Biochemist: The target is a ParB/Sulfiredoxin domain-containing protein from Burkholderia, or possibly one domain of it: MSNIMMREVRTKVRAGDIVMHETPRAARVRDLVTAYQNEEEIPPIRIGSEKRAHWKTGPRGMEESGHGYFLADGHHRLAAFIEVFGLDAQIDVLMRRPVSQGDLTESPLTA

The starting design is a 71-residue minibinder: MKLSDIYSVEEAEKIKAELKAQIEQTADQIIMLKHEAPGDPEAQRIIKQLDELFLDLLMIKVAFVNYLNEQ

Computed backbone of the complex, before any changes:
Amino acid sequence: MSNIMMREVRTKVRAGDIVMHETPRAARVRDLVTAYQNEEEIPPIRIGSEKRAHWKTGPRGMEESGHGYFLADGHHRLAAFIEVFGLDAQIDVLMRRPVSQGDLTESPLTA
Amino acid sequence: MKLSDIYSVEEAEKIKAELKAQIEQTADQIIMLKHEAPGDPEAQRIIKQLDELFLDLLMIKVAFVNYLNEQ
């Protein structure tokens, strides 16, 4: 069995497939809206590798609040991106996923 | 009792950072276990426990985020 490790892989996903758990601060979102509109370099947001159910407390206990990728970091950037480009646009992400030892991107496999 | 009655802003920031790390670690453990032992019944029981922990940690973190956003 190959060694498996977690690493971040740069890719794009539909912005609407990412579940936002936190309410972003409006002022920070506004600054990032301007940055996206001006095509400034903005670091990719960080997400998990699995679409899954997400839950919140409701009147009768836990209720599903969304289905999609877990957002590890970047809720202001995601909110701003959606405002500028919409839910169907592809956003740059660092996706944290399992990889076999032979597929590591930080060390060339052939040198 | 409200979080503002118990925690300073500095304490809440530290706890939020610790929760973020624990949430990410828990998410990693779930994915690695699904990958390494697909279909194994014992792994599925552990994954269910980790999913419950993940949700608990996330809900606690959101409470600290809301407290901090109000400051």
């Amino acid at each position: 069995m190959s060694n498996i490790m977690m690493r971040e892989v740069r890719t794009k996903v539909r912005a609407g497939d990412i579940v936002m758990h936190e309410t972003p601060r409006a002022a920070r979102v506004r600054d990032l809206v301007t940055a996206y509109q001006n095509e400034e370099e903005i670091p990719p947001i960080r997400i998990g590798s699995e679409k899954r159910a997400h839950w919140k407390t409701g009147p009768r206990g836990m209720e599903e609040s969304g289905h999609g990728y877990f957002l590890a970091d970047g809720h202001h950037r995601l909110a701003a991106f959606i405002e500028v480009f919409g839910l169907d646009a592809q956003i740059d992400v660092l996706m944290r996923r399992p990889v076999s030892q032979g597929d590591l991107t930080e060390s060339p496999l052939t040198a | 009792m409200k979080l503002s009655d118990i925690y300073s802003v500095e304490e809440a920031e530290k706890i939020k950072a610790e929760l973020k790390a624990q949430i990410e670690q828990t998410a990693d453990q779930i994915i690695m276990l699904k990958h390494e032992a697909p279909g194994d019944p014992e792994a599925q029981r552990i994954i269910k426990q980790l999913d419950e922990l993940f949700l608990d940690l996330l809900m606690i973190k959101v409470a600290f985020v809301n407290y901090l956003n109000e400051q």

Where do they meet?

Structural biologist: Every structure and outcome here is computed, not measured. Binder helix 1 lies against the target's nonpolar I4, M6, F70 and P98, among charged R46, E50, D73 and R96. Helix 2 reaches target R52, W55 and the loop containing H21 and E22.

Biochemist: That is our working design. Step one is H35→V/M59→K. Binder H35, in helix 1, touches target I4 and P98; M59, in helix 2, touches target T57 and M62. Does the variant bind more tightly?

Structural biologist: No; predicted binding is much weaker. No reliable pose emerges, so the new contacts and the responsible substitution are unknown.

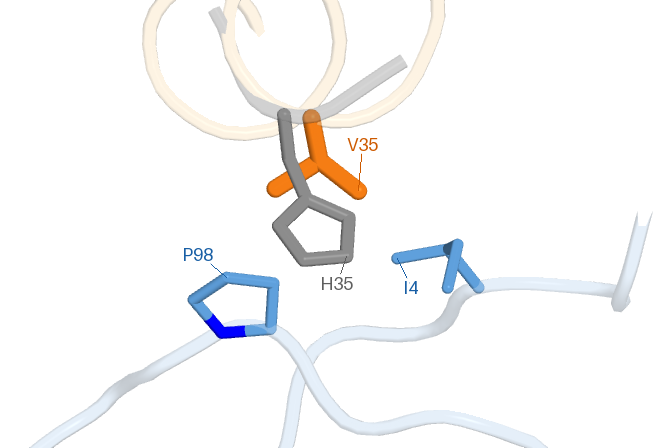
H35→V overlaid on the earlier pose near target I4 and P98, with the old side chain gray, the new one orange and target residues blue. Dashes in these pictures mark polar contacts in a single prediction; the text goes by what most predictions agree on, which may be fewer bonds.

Biochemist: How does I30→F/L68→A alter recognition? I30 in helix 1 grazes target R52, and L68 in helix 2 grazes target R25.

Structural biologist: Predicted recognition worsens sharply, and the binder cannot be placed with confidence. Such faint original contacts don't explain the loss.

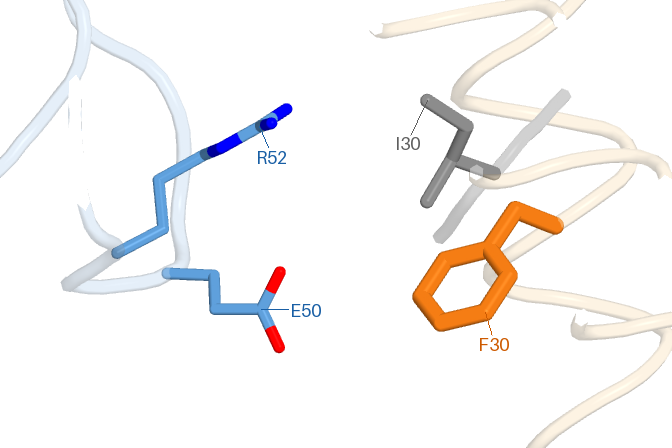
I30→F overlaid on the earlier pose, beside target E50 and R52.

Biochemist: In helix 1, E24 forms a salt bridge with target R46 and touches A72, while M32 rests on target M6. Does E24→W/M32→Y leave binding better or worse?

Structural biologist: Worse, in the prediction, with no dependable pose. Tryptophan cannot form that salt bridge, which may contribute.

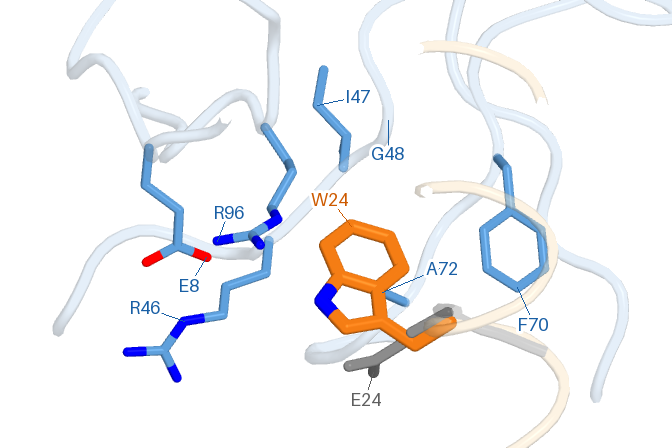
E24→W with target residues including R46, F70, A72 and R96.

Biochemist: F54→M/L58→H changes helix 2, where F54 lies against target R52 and F70, and L58 against target H21. Is binding tighter?

Structural biologist: No; it is predicted to be far weaker, and the placement is uncertain. Losing the phenyl ring and adding polarity may spoil a nonpolar patch.

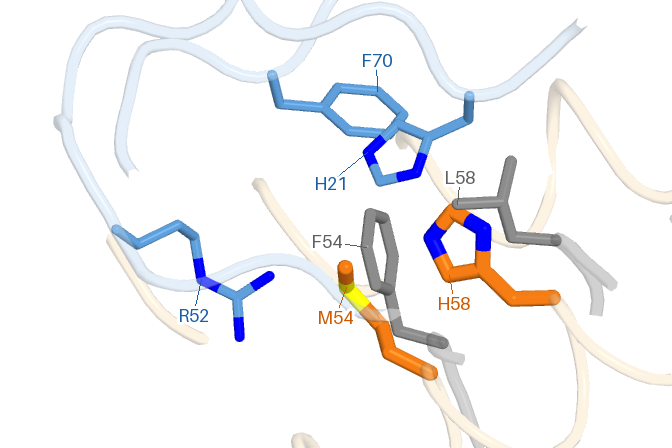
L58→H and F54→M with target H21, R52 and F70.

Biochemist: What does E36→M/M59→E do to recognition? Binder E36, in helix 1, touches target I4, and M59 still meets target T57 and M62.

Structural biologist: Predicted recognition improves, and this becomes the working design. Neither new residue holds a steady contact. However, binder D56 gains a salt bridge with target K56, and binder L55 and L58 reach target H54, while binder N69 loses its packing against target R25. The benefit may be indirect.

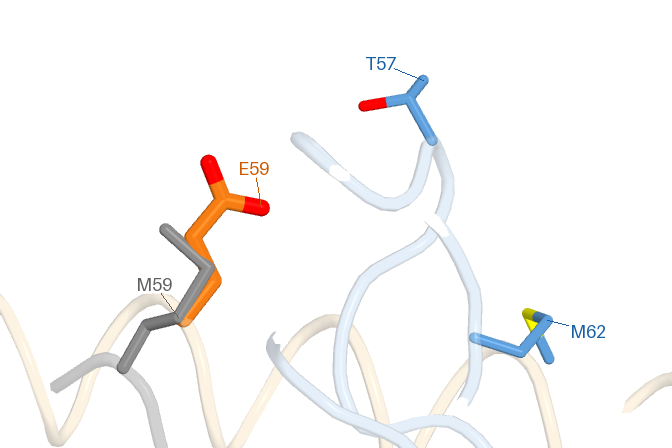
M59→E with target T57 and M62.

Biochemist: Is binding better or worse with E24→Y/I31→Q/V65→T? Binder E24 meets target R46 and A72; I31, in helix 1, sits among target M6, E50 and P98; and V65, in helix 2, touches target E22.

Structural biologist: Much worse, as modelled, with no trustworthy pose. Giving up both a salt bridge and a nonpolar contact could account for it.

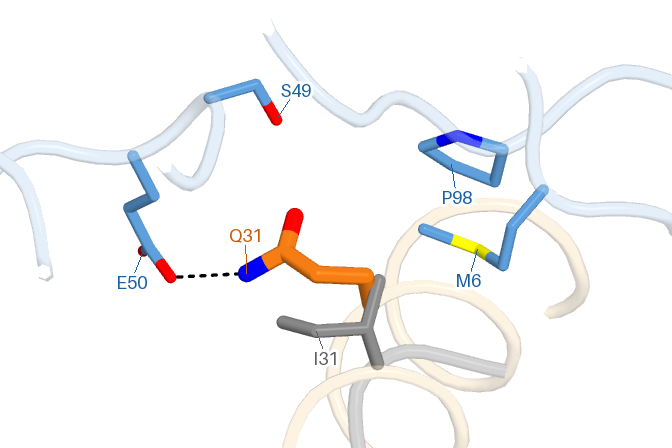
I31→Q with target M6, S49, E50 and P98.

Biochemist: Binder M32 touches target M6, and binder L58 now touches target H21 and H54. Does M32→K/L58→W tighten binding?

Structural biologist: No; computed binding is much weaker. The pose is unresolved, so a charge beside target M6 and crowding by tryptophan are only possible causes.

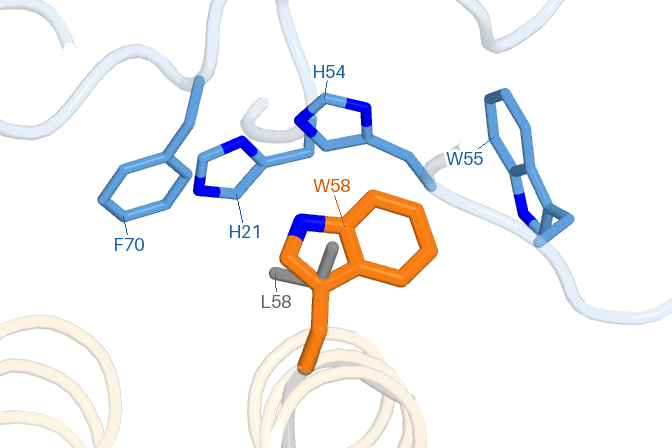
L58→W overlaid on the earlier pose, among target H21, H54, W55 and F70.

Biochemist: How does K16→R/D28→S, in helix 1, affect recognition? K16 brushes target E22. D28 lies against target M6 and R96, pairing with the arginine's charge.

Structural biologist: Predicted recognition is far poorer, without a convincing pose. Arginine preserves the charge at position 16, so I suspect the missing carboxylate at 28.

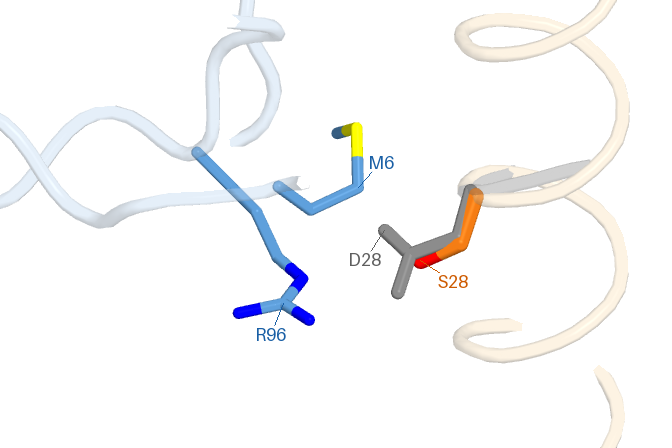
D28→S overlaid on the earlier pose, beside target M6 and R96.

Biochemist: In helix 2, D56 pairs with target K56, while K61 forms a salt bridge with target E22 and a hydrogen bond with H21. Better or worse with D56→Q/K61→H?

Structural biologist: Far worse, by prediction. Binder Q56 has no lasting contact, and H61 only skims target E22. Both salt bridges disappear; histidine, shorter and mostly neutral, is probably a poor replacement for lysine here.

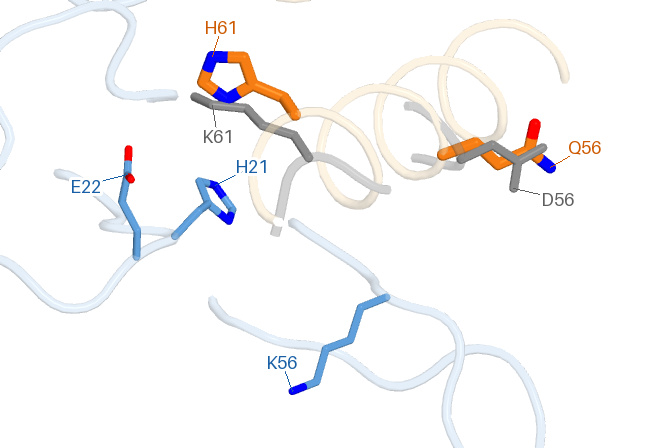
K61→H and D56→Q with target H21, E22 and K56.

Biochemist: D56→N/V65→T again replaces the partner of target K56, along with the valine against target E22. Does this variant bind more tightly?

Structural biologist: Yes, it is predicted to, and it becomes the working design. Binder N56 has no steady contact, but T65 keeps the packing on target E22 and adds a hydrogen bond. Binder E59 now hydrogen-bonds to target T57, including its backbone, and binder K20 packs against target D73. These gains may outweigh the lost salt bridge and lost packing on target R52 and H54.

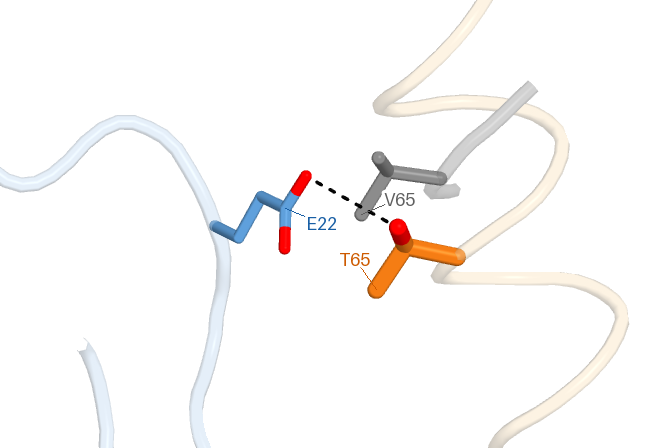
V65→T beside target E22.

Biochemist: How does recognition respond to I31→Q/E52→K? Binder I31 contacts target M6, E50 and P98; E52, in helix 2, has no regular partner.

Structural biologist: It worsens greatly in the model. Binder Q31 hydrogen-bonds to target S49 but retains only P98 of its packing partners, and binder K52 remains unengaged. Binder F54 regains target R52, E59 swaps its target T57 bonds for packing on M62, and binder K20 loses packing on target D73. A polar amide seems poor compensation for isoleucine's fit.

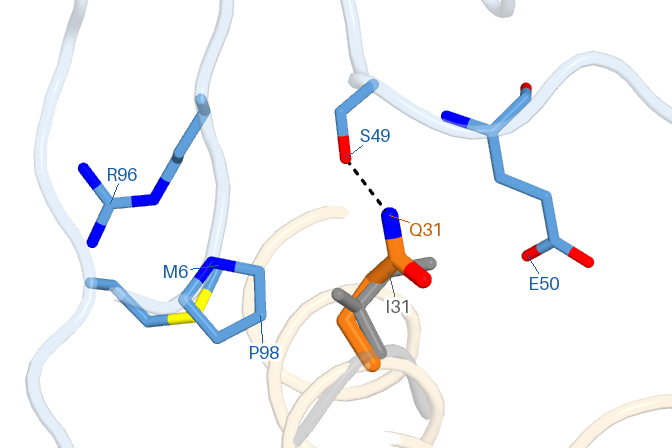
I31→Q with target M6, S49, E50, R96 and P98.

Biochemist: I31→Q/V62→S changes that same isoleucine, plus a helix 2 valine resting on target H21. Is binding better or worse?

Structural biologist: Much worse, the prediction says. Binder Q31 hydrogen-bonds to target S49 and E50 and touches P98, binder S62 bonds to target H21's backbone, and F54 regains target R52. The added hydrogen bonds apparently cannot replace the packing on target M6 and E50.

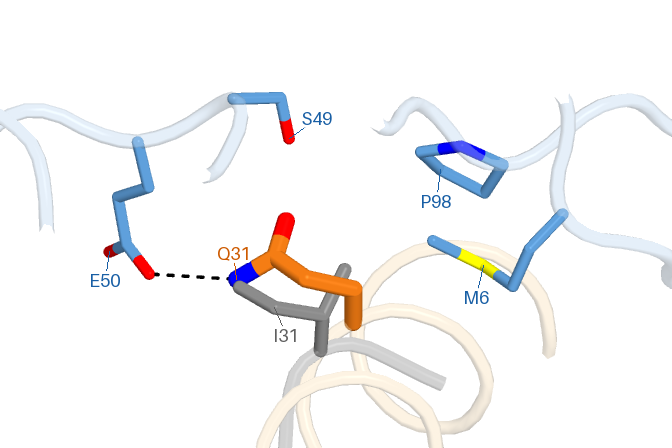
I31→Q among target M6, S49, E50 and P98.

Biochemist: In helix 2, D51 forms a salt bridge with target R52, and L55 leans on target W55. Does D51→E/L55→G strengthen binding?

Structural biologist: No; expected binding is weaker. Neither replacement keeps a steady contact. Binder V62 loses target H21 and N69 its bond to target T23, though F54 regains target R52. Glycine removes the side chain and may also loosen the helix.

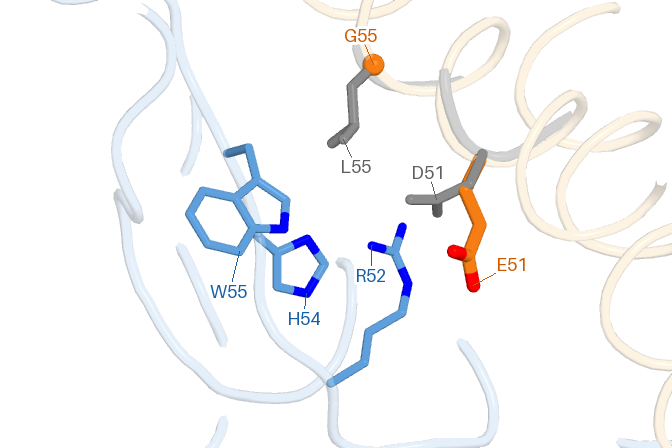
L55→G and D51→E with target R52, H54 and W55.

Biochemist: How does K16→S/E24→P/L58→I alter recognition? Binder K16 just reaches target E22, E24 engages target R46 and A72, and L58 touches target H21.

Structural biologist: Predicted recognition worsens markedly, and the binder sits differently. Its S16 has no stable contact, P24 grazes target P43, and I58 meets target L32. Proline removes the charge and may distort helix 1.

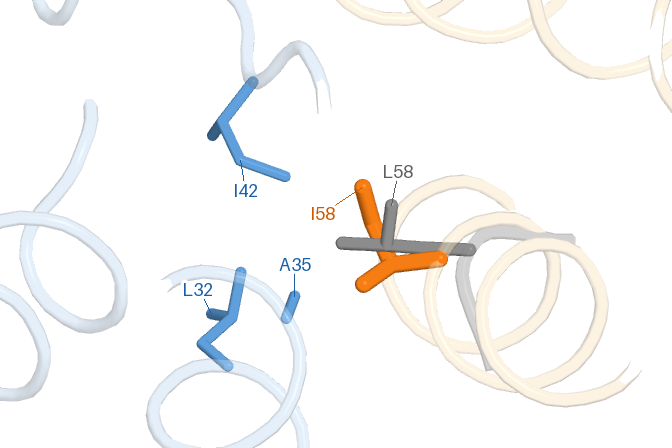
L58→I near target L32, A35 and I42, with the old binder overlaid on the new pose.

Biochemist: Tell me whether K48→E/E52→K/V62→S leaves binding better or worse. All lie in helix 2: K48 and E52 have no steady target contact, and V62 rests on target H21.

Structural biologist: Better, as predicted, so this is the new working design. Binder E48 and K52 remain unengaged, while S62 hydrogen-bonds to target H21's backbone. Binder A27, F54 and K61 gain packing on target F70, R52 and E22, respectively. The small serine may let the helices settle closer, but the charge swaps could also contribute.

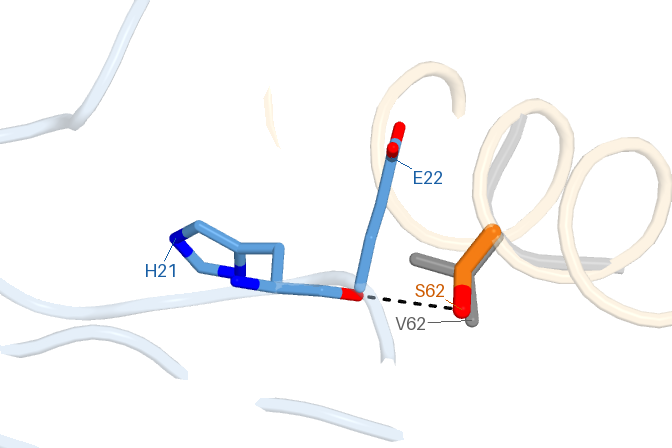
V62→S beside target H21 and E22.

Biochemist: Does I31→Q/D51→E give tighter binding? Binder I31 still sits among target M6, E50 and P98, and D51 pairs with target R52.

Structural biologist: No; modelled binding is far weaker. Binder E51 keeps the salt bridge. Q31 bonds to target S49 and the R96 backbone but packs only against P98. Binder E59 loses packing on target K56 and T57, as does K61 on target E22. Every variant containing Q31 fares badly, which implicates it, although it never appears alone.

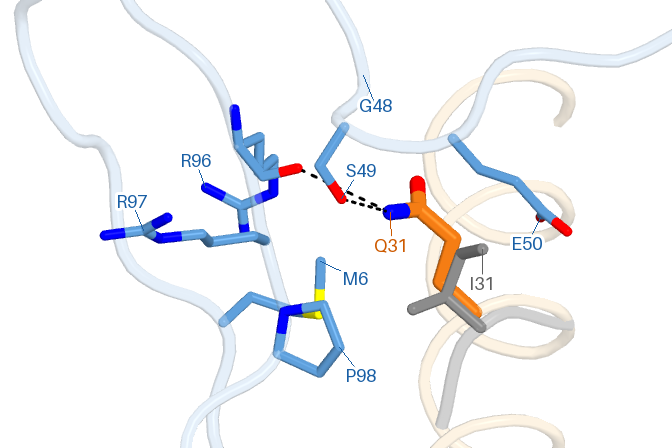
I31→Q with target residues including M6, S49, E50, R96 and P98.

Biochemist: What happens to recognition with K20→D/M32→V/S62→H? K20, in helix 1, forms a salt bridge with target D73, near the like-charged R46. Binder M32 touches target M6, and S62 bonds to target H21.

Structural biologist: It worsens greatly in the prediction. Binder D20 loses the bridge and lies near target E22, V32 touches target I4 and M6, and H62 hardly reaches target H21. Binder K16 gains a bridge to target E22, but E24 leaves target A72 for R96 and the like-charged E8, and binder D28 and E59 lose some packing. Charge repulsion and the lost backbone bond are plausible causes.

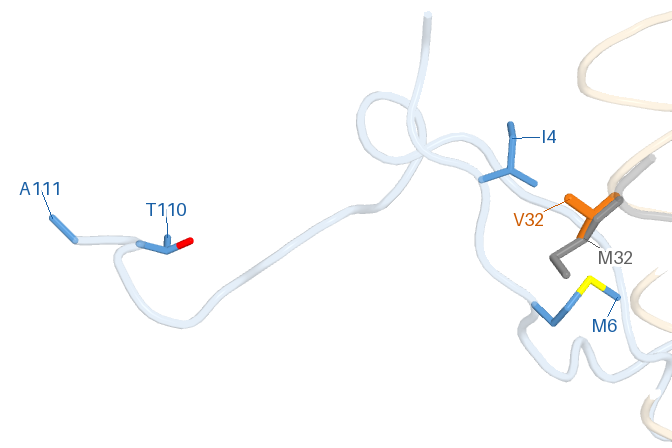
M32→V with target I4, M6, T110 and A111.

Biochemist: Which design is best overall?

Structural biologist: The one carrying E36→M/K48→E/E52→K/D56→N/M59→E/V62→S/V65→T. It is predicted to bind far better than the start, with a confidently modelled interface: MKLSDIYSVEEAEKIKAELKAQIEQTADQIIMLKHMAPGDPEAQRIIEQLDKLFLNLLEIKSAFTNYLNEQ

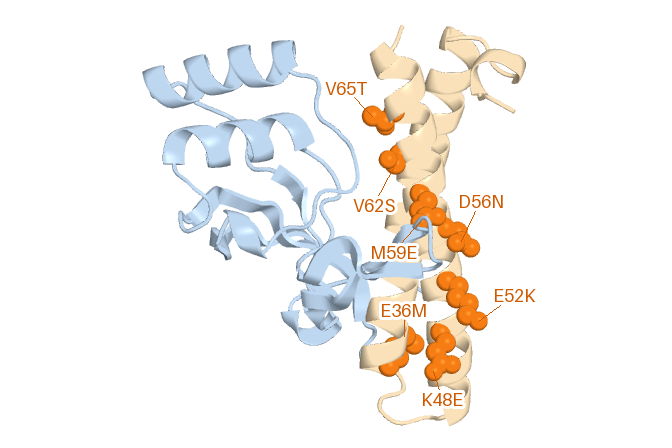
The final complex, with the target pale blue, the binder pale orange and side chains that differ from the start as orange spheres.

Biochemist: So what does this target want from a binder?

Structural biologist: The predictions favor nonpolar packing surrounded by matched charges, though substitutions always come in groups, so individual roles are inferred. Binder I31 and M32 cover target M6; binder I23, A27, F54 and L58 gather around target F70; and binder L55 meets target W55. Binder lysines 20, 34 and 61 pair with target D73, E50 and E22, while binder E24, D28 and D51 pair with target R46, R96 and R52.

Along helix 2, the predictions favor hydrogen-bonding side chains: glutamate at 59 for target T57, and small hydroxyl residues at 62 and 65 for target H21's backbone and E22. They disfavor designs that put glutamine at 31, remove those paired charges, replace leucine 58, or introduce proline at 24 or glycine at 55.